The target is a NIPSNAP domain-containing protein from Actinomycetota, possibly a single domain of it: MLLEIRRYTIVTGKRDEFIAWFESDVLPVMEAAGMRIVGQFVSDDDPDAFFYLRSFADTDERGRQYAAVYGSDLWKTTLAPYALALETDARVEVVTPTAGSALR

The starting binder is a nanobody, numbered sequentially along its chain: QVQLQESGGGLVQSGGSLRLSCAASRNISEDTPFGWYRQAPGNQRELVASIFAGGRTEYVDSVKGRFTISRDIAENTVYLQMNSLNPEDTAVYYCKGLEDSPDENNIYWGKGTQVTVSS

Co-folded model of the target and the binder:
Amino acid sequence: MLLEIRRYTIVTGKRDEFIAWFESDVLPVMEAAGMRIVGQFVSDDDPDAFFYLRSFADTDERGRQYAAVYGSDLWKTTLAPYALALETDARVEVVTPTAGSALR
Amino acid sequence: QVQLQESGGGLVQSGGSLRLSCAASRNISEDTPFGWYRQAPGNQRELVASIFAGGRTEYVDSVKGRFTISRDIAENTVYLQMNSLNPEDTAVYYCKGLEDSPDENNIYWGKGTQVTVSS
Repeated sequence: MLLEIRRYTIVTGKRDEFIAWFESDVLPVMEAAGMRIVGQFVSDDDPDAFFYLRSFADTDERGRQYAAVYGSDLWKTTLAPYALALETDARVEVVTPTAGSALR
Repeated sequence: QVQLQESGGGLVQSGGSLRLSCAASRNISEDTPFGWYRQAPGNQRELVASIFAGGRTEYVDSVKGRFTISRDIAENTVYLQMNSLNPEDTAVYYCKGLEDSPDENNIYWGKGTQVTVSS
């Protein structure tokens, strides 16, 4: 299993709007491509920070599911414009569970 | 990492024109979304023009008809042509790219270029 820990900084004052859009329009597209979305979260300390976690079986599956989502016409024409407008920064860590991890 | 570098800013009289360039350190795809943003002192950074897959462009109302975003895939460069400039256009202009790739952070900003429009 690979886990992506994704932190985004959202345009100030727009985080709730971004979450509504993400959950309404982005999550279904990612899940239809087979992506496993573990959850999405807001920062307690940073009012502009939004996180979500997604998992993949391996790097080959990750590559295929990336192509299915971000190579789609829906992403390119409809979703990417909103993402460009509202996401001001992104940090991504790709991590692997330890032997004792409950999330596997 | 993709590096973005803006150039072409400077001082120009009201009614004048400037062309900004944003050079990418790697090949850019025609599908990669790019935007030009600006930030005047004391203000938040704001999107002014965007270009998307298929060459579709979007502009904020205040620059429509005056600014044109374009890209040259062969040169790995995105442009902002700014015509009929007025003092309200004075700002630092930033280029931003959004690339959804497994190998990279997916948001890239340039360092900015100053545009000053004198009255």

Every structure and every change in binding described here is a computed prediction, unconfirmed by measurement.

Q: Can the D103G variant out-bind the starting design in the prediction?

A: Yes, it can, and it becomes the parent for subsequent trials. Asp103, in the binder's CDR3 loop, has no lasting contact, whereas glycine brushes target Glu4, Arg62, Tyr66, Val92 and Val94. Binder Pro102 trades a backbone hydrogen bond to target Arg62 for packing against it, and binder Asn105 settles against target Ala90 and Arg91. A small, flexible residue probably lets the loop sit closer.

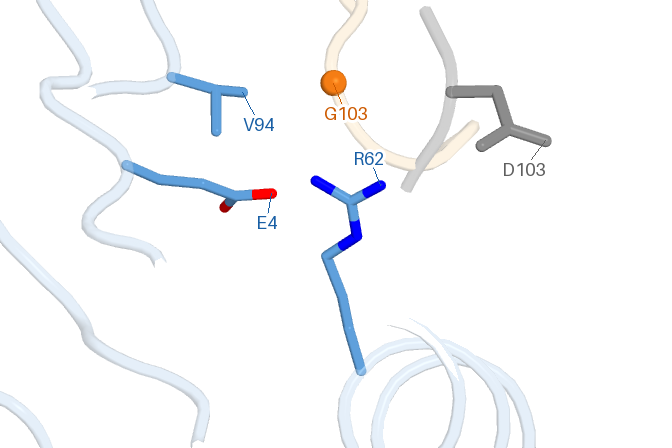
D103G near target Glu4, Arg62 and Val94, with the old side chain in gray, the new residue in orange and the target's residues in blue. Dashes in these pictures mark polar contacts in a single prediction; the discussion ignores those that don't recur across predictions.

Q: True or false: N105I strengthens predicted binding.

A: False; it gets much weaker. Asn105 in CDR3 hydrogen-bonds to the backbone of target Ala90 and Val92 and rests against Ala90 and Arg91. Isoleucine only grazes Ala90. This target strand seems to need a polar partner, and a new hydrogen bond from binder Asn106 to target Tyr8 does not compensate.

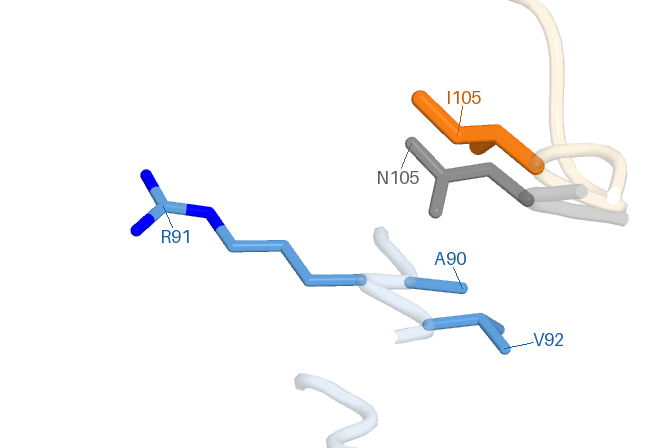
N105I beside target Ala90, Arg91 and Val92.

Q: How does modelled binding shift, if at all, with P102I?

A: It shifts sharply downward. Pro102 in CDR3 lies against target Arg62 and Tyr66, while isoleucine keeps only a faint touch on Tyr66. Binder Asp100 gains contacts with target Trp75, but binder Asn105 loses its hydrogen bond to target Ala90. Proline's rigid ring may hold the loop in shape.

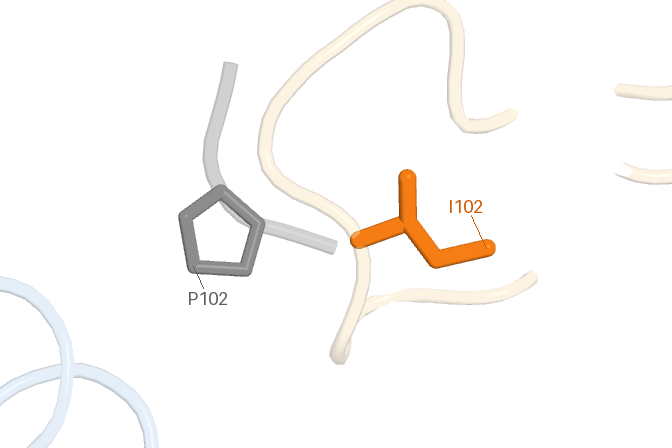
P102I, with the old binder overlaid on the new pose.

Q: If you tried I107F, what would you expect of binding?

A: A large predicted decline. Ile107 in CDR3 nestles among target Tyr8 and residues Glu87 through Ala90. Phenylalanine keeps Glu87 and Ala90 and reaches Leu84, but the whole binder shifts. Binder Gln44 and Leu47 find target Thr12 and Ala85, respectively, while binder Pro102 and Asn105 lose contacts. The ring is probably too bulky for this spot.

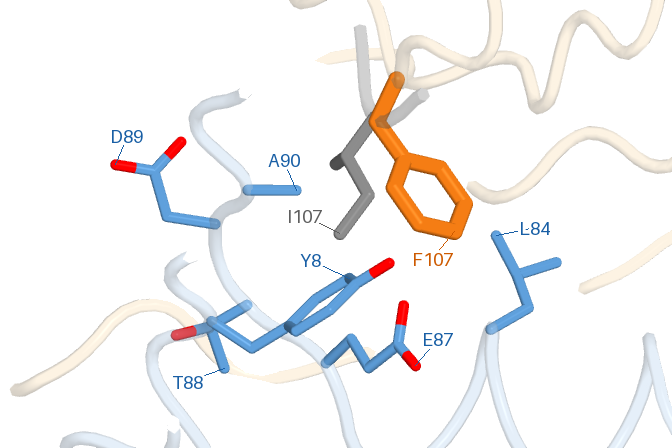
I107F among target Tyr8, Leu84 and Glu87 through Ala90.

Q: Is P33Y+F52I+D100Y predicted to out-bind the parent?

A: No, it falls short. In CDR1, Tyr33 gives up proline's contact with target Leu84, instead meeting Lys76 and Ala80 and hydrogen-bonding to the Lys76 backbone. In CDR2, Ile52 keeps target Pro81 but also loses Leu84. In CDR3, Tyr100 retains target Tyr70 and adds packing and a hydrogen bond with Trp75. Uncovering hydrophobic Leu84 may outweigh the gains, though no single mutation can be blamed.

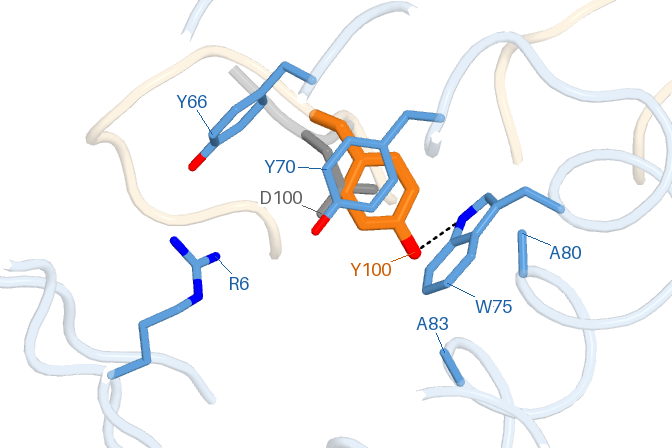
D100Y with target Tyr66, Tyr70 and Trp75 among the residues nearby.

Q: True or false: N105F improves binding in the model.

A: False; binding weakens greatly. Phenylalanine leans on target Arg91 and Val92 but cannot make asparagine's hydrogen bonds to the strand, and binder Pro102 slips off target Arg62. Two different hydrophobic replacements have now fared poorly, which suggests that those hydrogen bonds matter more than added surface.

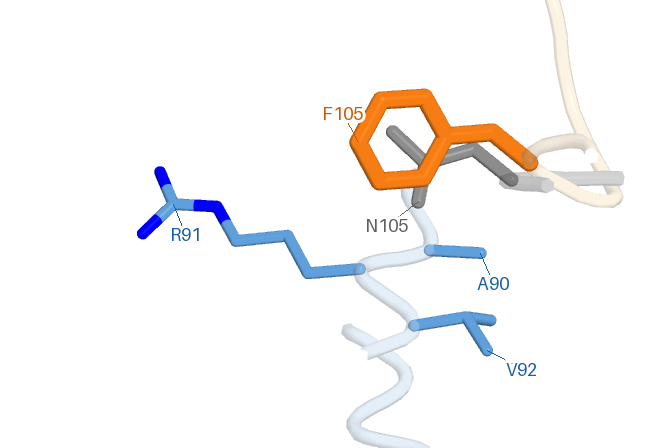
N105F next to target Ala90, Arg91 and Val92.

Q: Which way, if any, does F34N+G35Y+G103P move predicted binding?

A: Steeply downward. In the parent, CDR1 residues Phe34 and Gly35 skim target Leu84, and Gly103 lies lightly against the patch around target Glu4 and Arg62. The variant has no reliable pose, so its contacts are unknown. Replacing two glycines could crowd the interface or strain the loops, and losing Phe34 could unsettle the fold, but the trial cannot separate these effects.

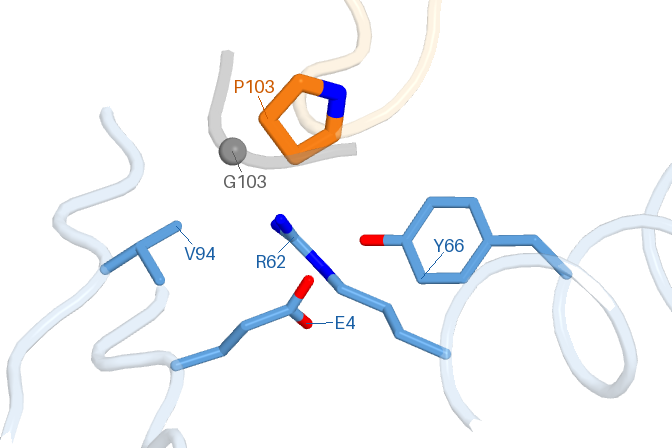
G103P near target Glu4, Arg62, Tyr66 and Val94.

Q: What outcome would you anticipate from G35W alone?

A: A large decline in predicted binding, again without a trustworthy pose. Binder Gly35 makes only slight contact with target Leu84, but that need not mean there is space to fill. Tryptophan probably cannot fit without displacing Leu84 or the binder's own neighbouring side chains.

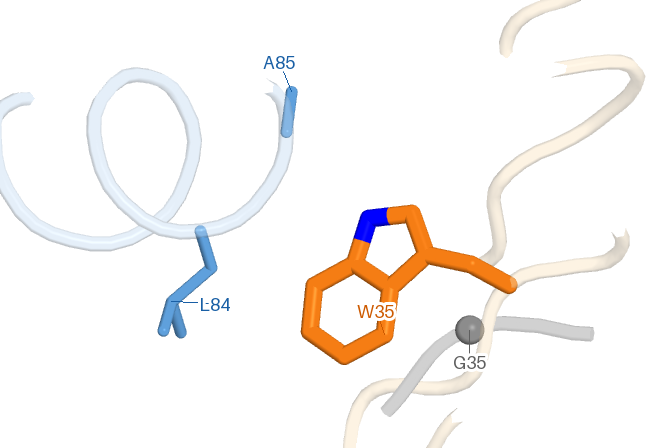
G35W near target Leu84 and Ala85.

Q: Can the N106D variant beat the parent's computed binding?

A: Yes, it can, and it is the new parent. Asn106 in CDR3 simply rests against target Tyr8. Aspartate keeps that contact, hydrogen-bonds to Tyr8 and forms a salt bridge with target Arg6. Adding charge with almost no change in shape appears to be worth the repulsion from nearby target Glu87.

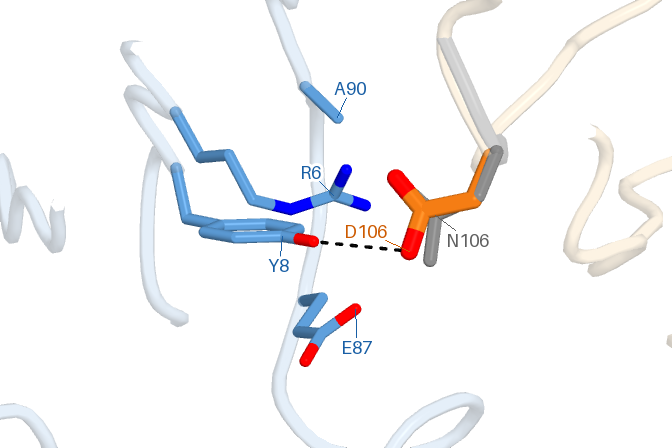
N106D with target Arg6, Tyr8, Glu87 and Ala90.

Q: True or false: F52V+S101E+P102F is predicted to tighten binding.

A: False; binding gets far weaker, and the model cannot place the binder with confidence. In the parent, Phe52 covers target Pro81, Ser101 grazes target Tyr66, and Pro102 sits against target Arg62 and Tyr66. Losing proline fits the earlier decline at that position, but the smaller valine or the added charge could also contribute.

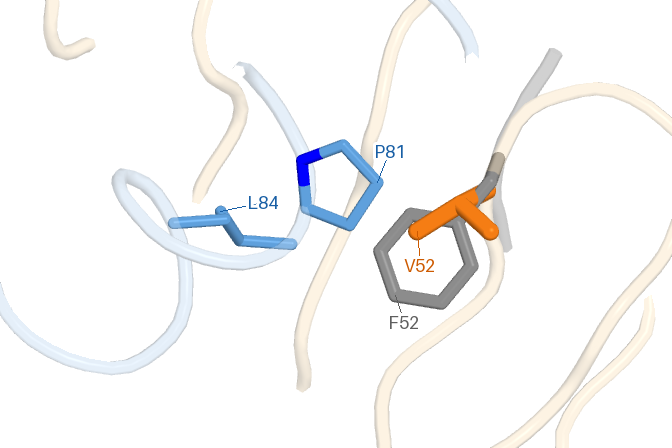
F52V beside target Pro81 and Leu84.

Q: How does predicted binding respond to P102I now that the parent carries Asp106?

A: It shifts far downward once more. This time isoleucine lies against both target Arg62 and Tyr66, just as proline does, so the contacts do not explain the loss. That supports the inference that proline's value lies in constraining the CDR3 backbone.

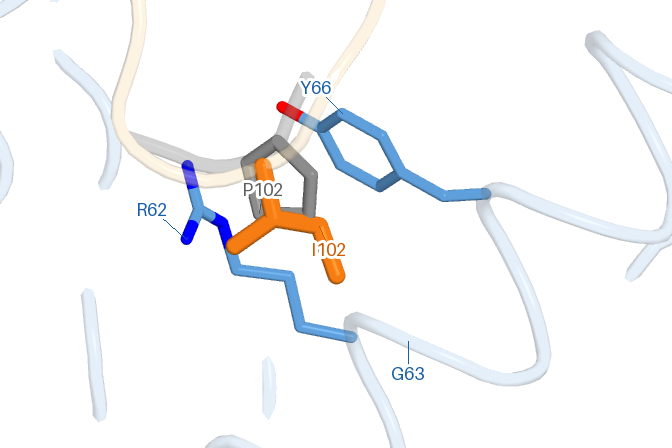
P102I near target Arg62, Gly63 and Tyr66.

Q: If you made D100E, what would you expect the model to show?

A: A decline. Binder Asp100 touches target Tyr70, and the longer glutamate also reaches Trp75 and hydrogen-bonds to it. Further hydrogen bonds appear from binder Arg56, Gly103 and Glu104 to target Thr77, Arg62 and Val92, respectively. However, binder Pro102 loses target Arg62, and binder Asn105 lets go of target Ala90. The loop seems to rearrange at the expense of more valuable contacts.

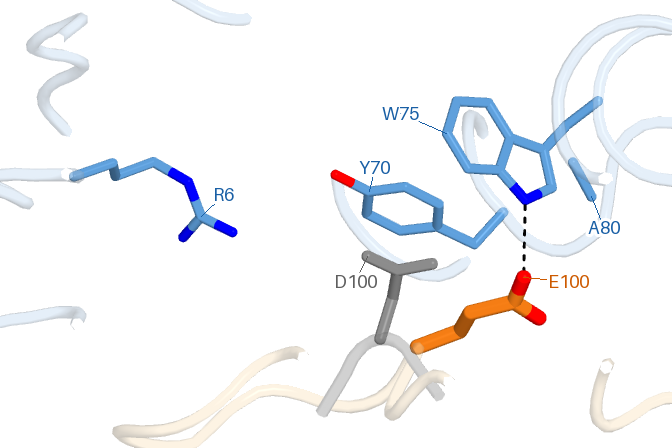
D100E with target Arg6, Tyr70, Trp75 and Ala80.

Q: Can K96Y give stronger modelled binding than the parent?

A: No, it falls far short, and no dependable pose emerges. Lys96, at the base of CDR3, lies along target Leu84 and hydrogen-bonds to the backbone of Leu84 and Glu87. Its flexible chain and positive tip suit the carbonyl oxygens where a helix ends, an arrangement that a stiff tyrosine probably cannot reproduce.

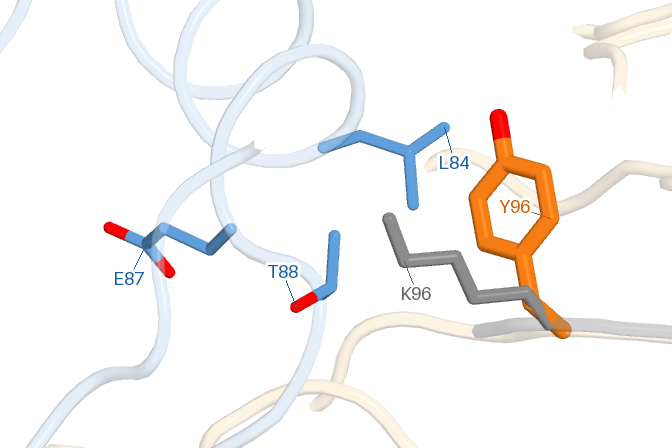
K96Y overlaid on the parent's pose, by target Leu84, Glu87 and Thr88.

Q: True or false: G103M raises predicted affinity.

A: False; it drops substantially. Methionine finds no lasting contact where glycine brushes target Glu4, Arg62, Tyr66 and Val94. Binder Pro102 reverts from packing against target Arg62 to a backbone hydrogen bond, and binder Asn105 loses target Ala90. This largely undoes the changes seen with D103G, suggesting that a side chain here holds the loop away.

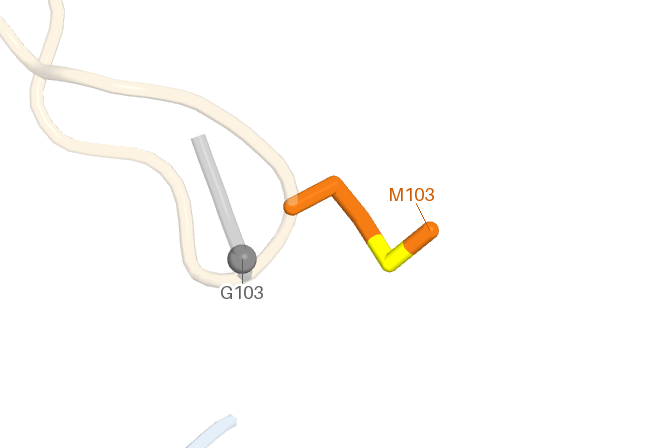
G103M, with the old binder superimposed on the new pose.

Q: How does computed binding shift, if at all, with E99Y+D100Y+S101I?

A: It shifts upward, and all three CDR3 mutations pass into the parent. Position 99 has no steady target contact before or after, and position 101 still only skims target Tyr66. Tyr100 keeps target Tyr70 and adds packing and a hydrogen bond with Trp75. Binder Gly103 also gains a backbone hydrogen bond to target Glu4, and binder Ile107 meets target Thr88.

Tyrosine plausibly suits this aromatic patch, but it cannot take sole credit: Tyr100 in the earlier combination and Glu100 both reached Trp75 in designs predicted to be weaker.

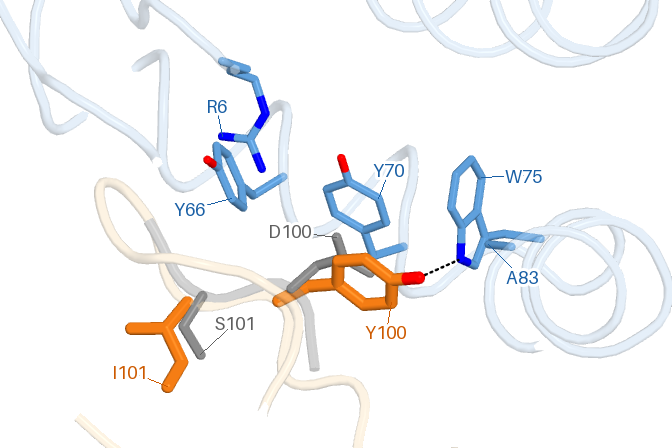
D100Y and S101I with target Arg6, Tyr66, Tyr70, Trp75 and Ala83.

Q: What would you anticipate for binding with F52W+E58L+P102D?

A: A large predicted decline, with no credible pose to inspect. In the parent, Phe52 covers target Pro81 and Leu84, Glu58 in CDR2 has no stable contact, and Pro102 meets target Arg62 and Tyr66. Removing proline is again a likely cost, although the bulkier tryptophan or the new leucine may share the blame.

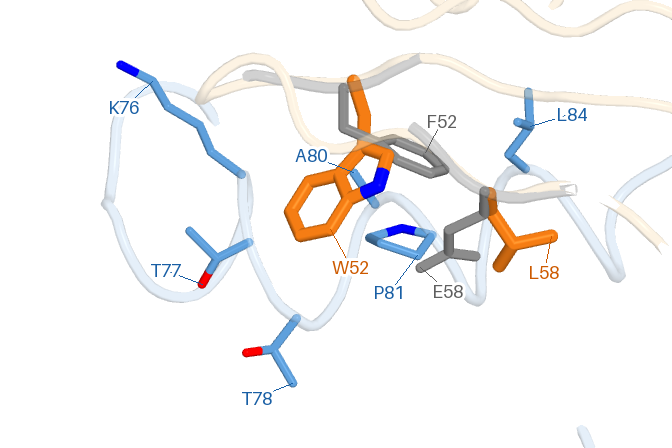
F52W and E58L overlaid on the parent's pose, near target Lys76, Thr77, Pro81 and Leu84.

Q: Can the I101L variant out-bind the parent in the model?

A: No, it roughly ties, and Ile101 stays. Both side chains just graze target Tyr66, and binder Ile107 picks up a contact with target Tyr8 without apparent benefit. So light a touch probably makes the exact branching at position 101 unimportant.

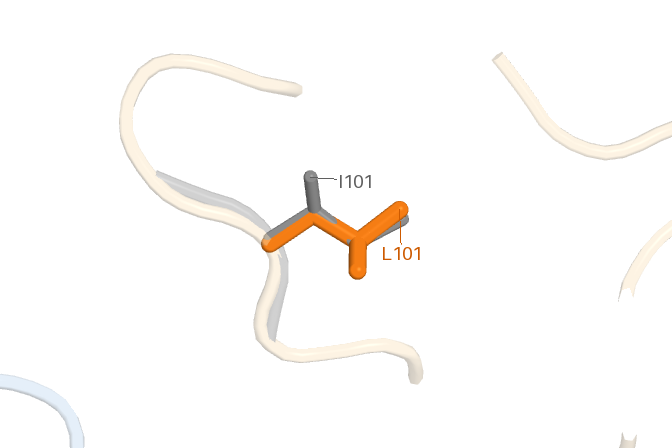
The I101L mutation in the binder.

Q: True or false: E30S strengthens computed binding.

A: False; binding is essentially unchanged, and the parent keeps Glu30. Neither glutamate nor serine at this CDR1 position holds a contact with the target, so removing the charge probably has little to act on.

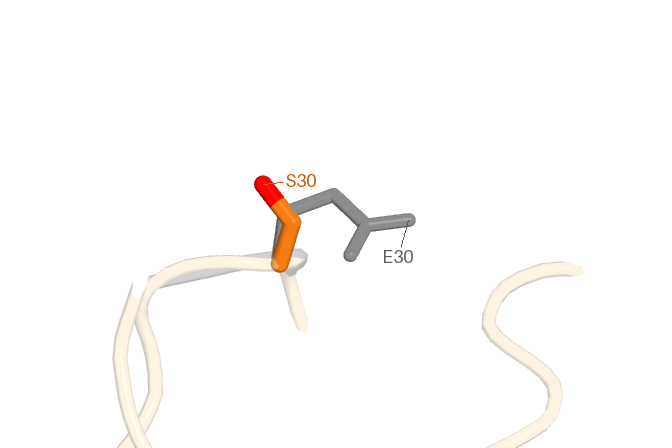
The E30S mutation in the binder.

The best design overall carries E99Y+D100Y+S101I+D103G+N106D. It is predicted to bind far better than the starting nanobody, with a confidently modelled interface: QVQLQESGGGLVQSGGSLRLSCAASRNISEDTPFGWYRQAPGNQRELVASIFAGGRTEYVDSVKGRFTISRDIAENTVYLQMNSLNPEDTAVYYCKGLYYIPGENDIYWGKGTQVTVSS

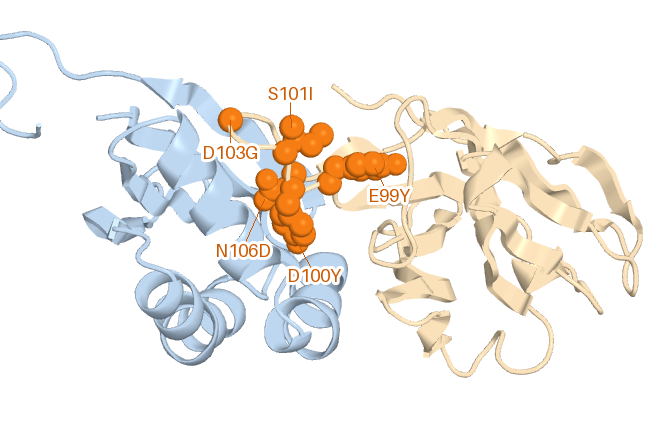
The final complex, with the target pale blue, the binder pale orange and the side chains that differ from the start as orange spheres.

Against this target, the predictions favor a CDR3 that keeps its shape and matches exposed backbone with polar groups. Binder Lys96 hydrogen-bonds to the backbone of target Leu84 and Glu87, and binder Asn105 to that of target Ala90 and Val92. Rigid Pro102 and tiny Gly103 appear to seat the loop by target Arg62, Tyr66 and Glu4. Binder position 106 does best with an acid facing target Arg6 and Tyr8, and position 107 with a compact, branched hydrophobic side chain. Tyr100 against target Tyr70 and Trp75 is favored in company with Tyr99 and Ile101.

Along the target's helical surface, binder Phe52 and Leu98 cover Leu84, and binder Asp31 forms a salt bridge with Lys76. Framework Tyr37 and Trp109 hydrogen-bond to the backbone of target Leu84 and Thr88, respectively. None of these binder residues was tested alone, while positions 30 and 101 each tolerated a swap.

The predictions argue against bulky side chains at binder positions 35 and 103, aromatic rings at 96 and 107, hydrophobic residues at 105, and replacing Pro102. They also caution against gaining new contacts at the cost of the hold that Pro102 and Asn105 have on the target.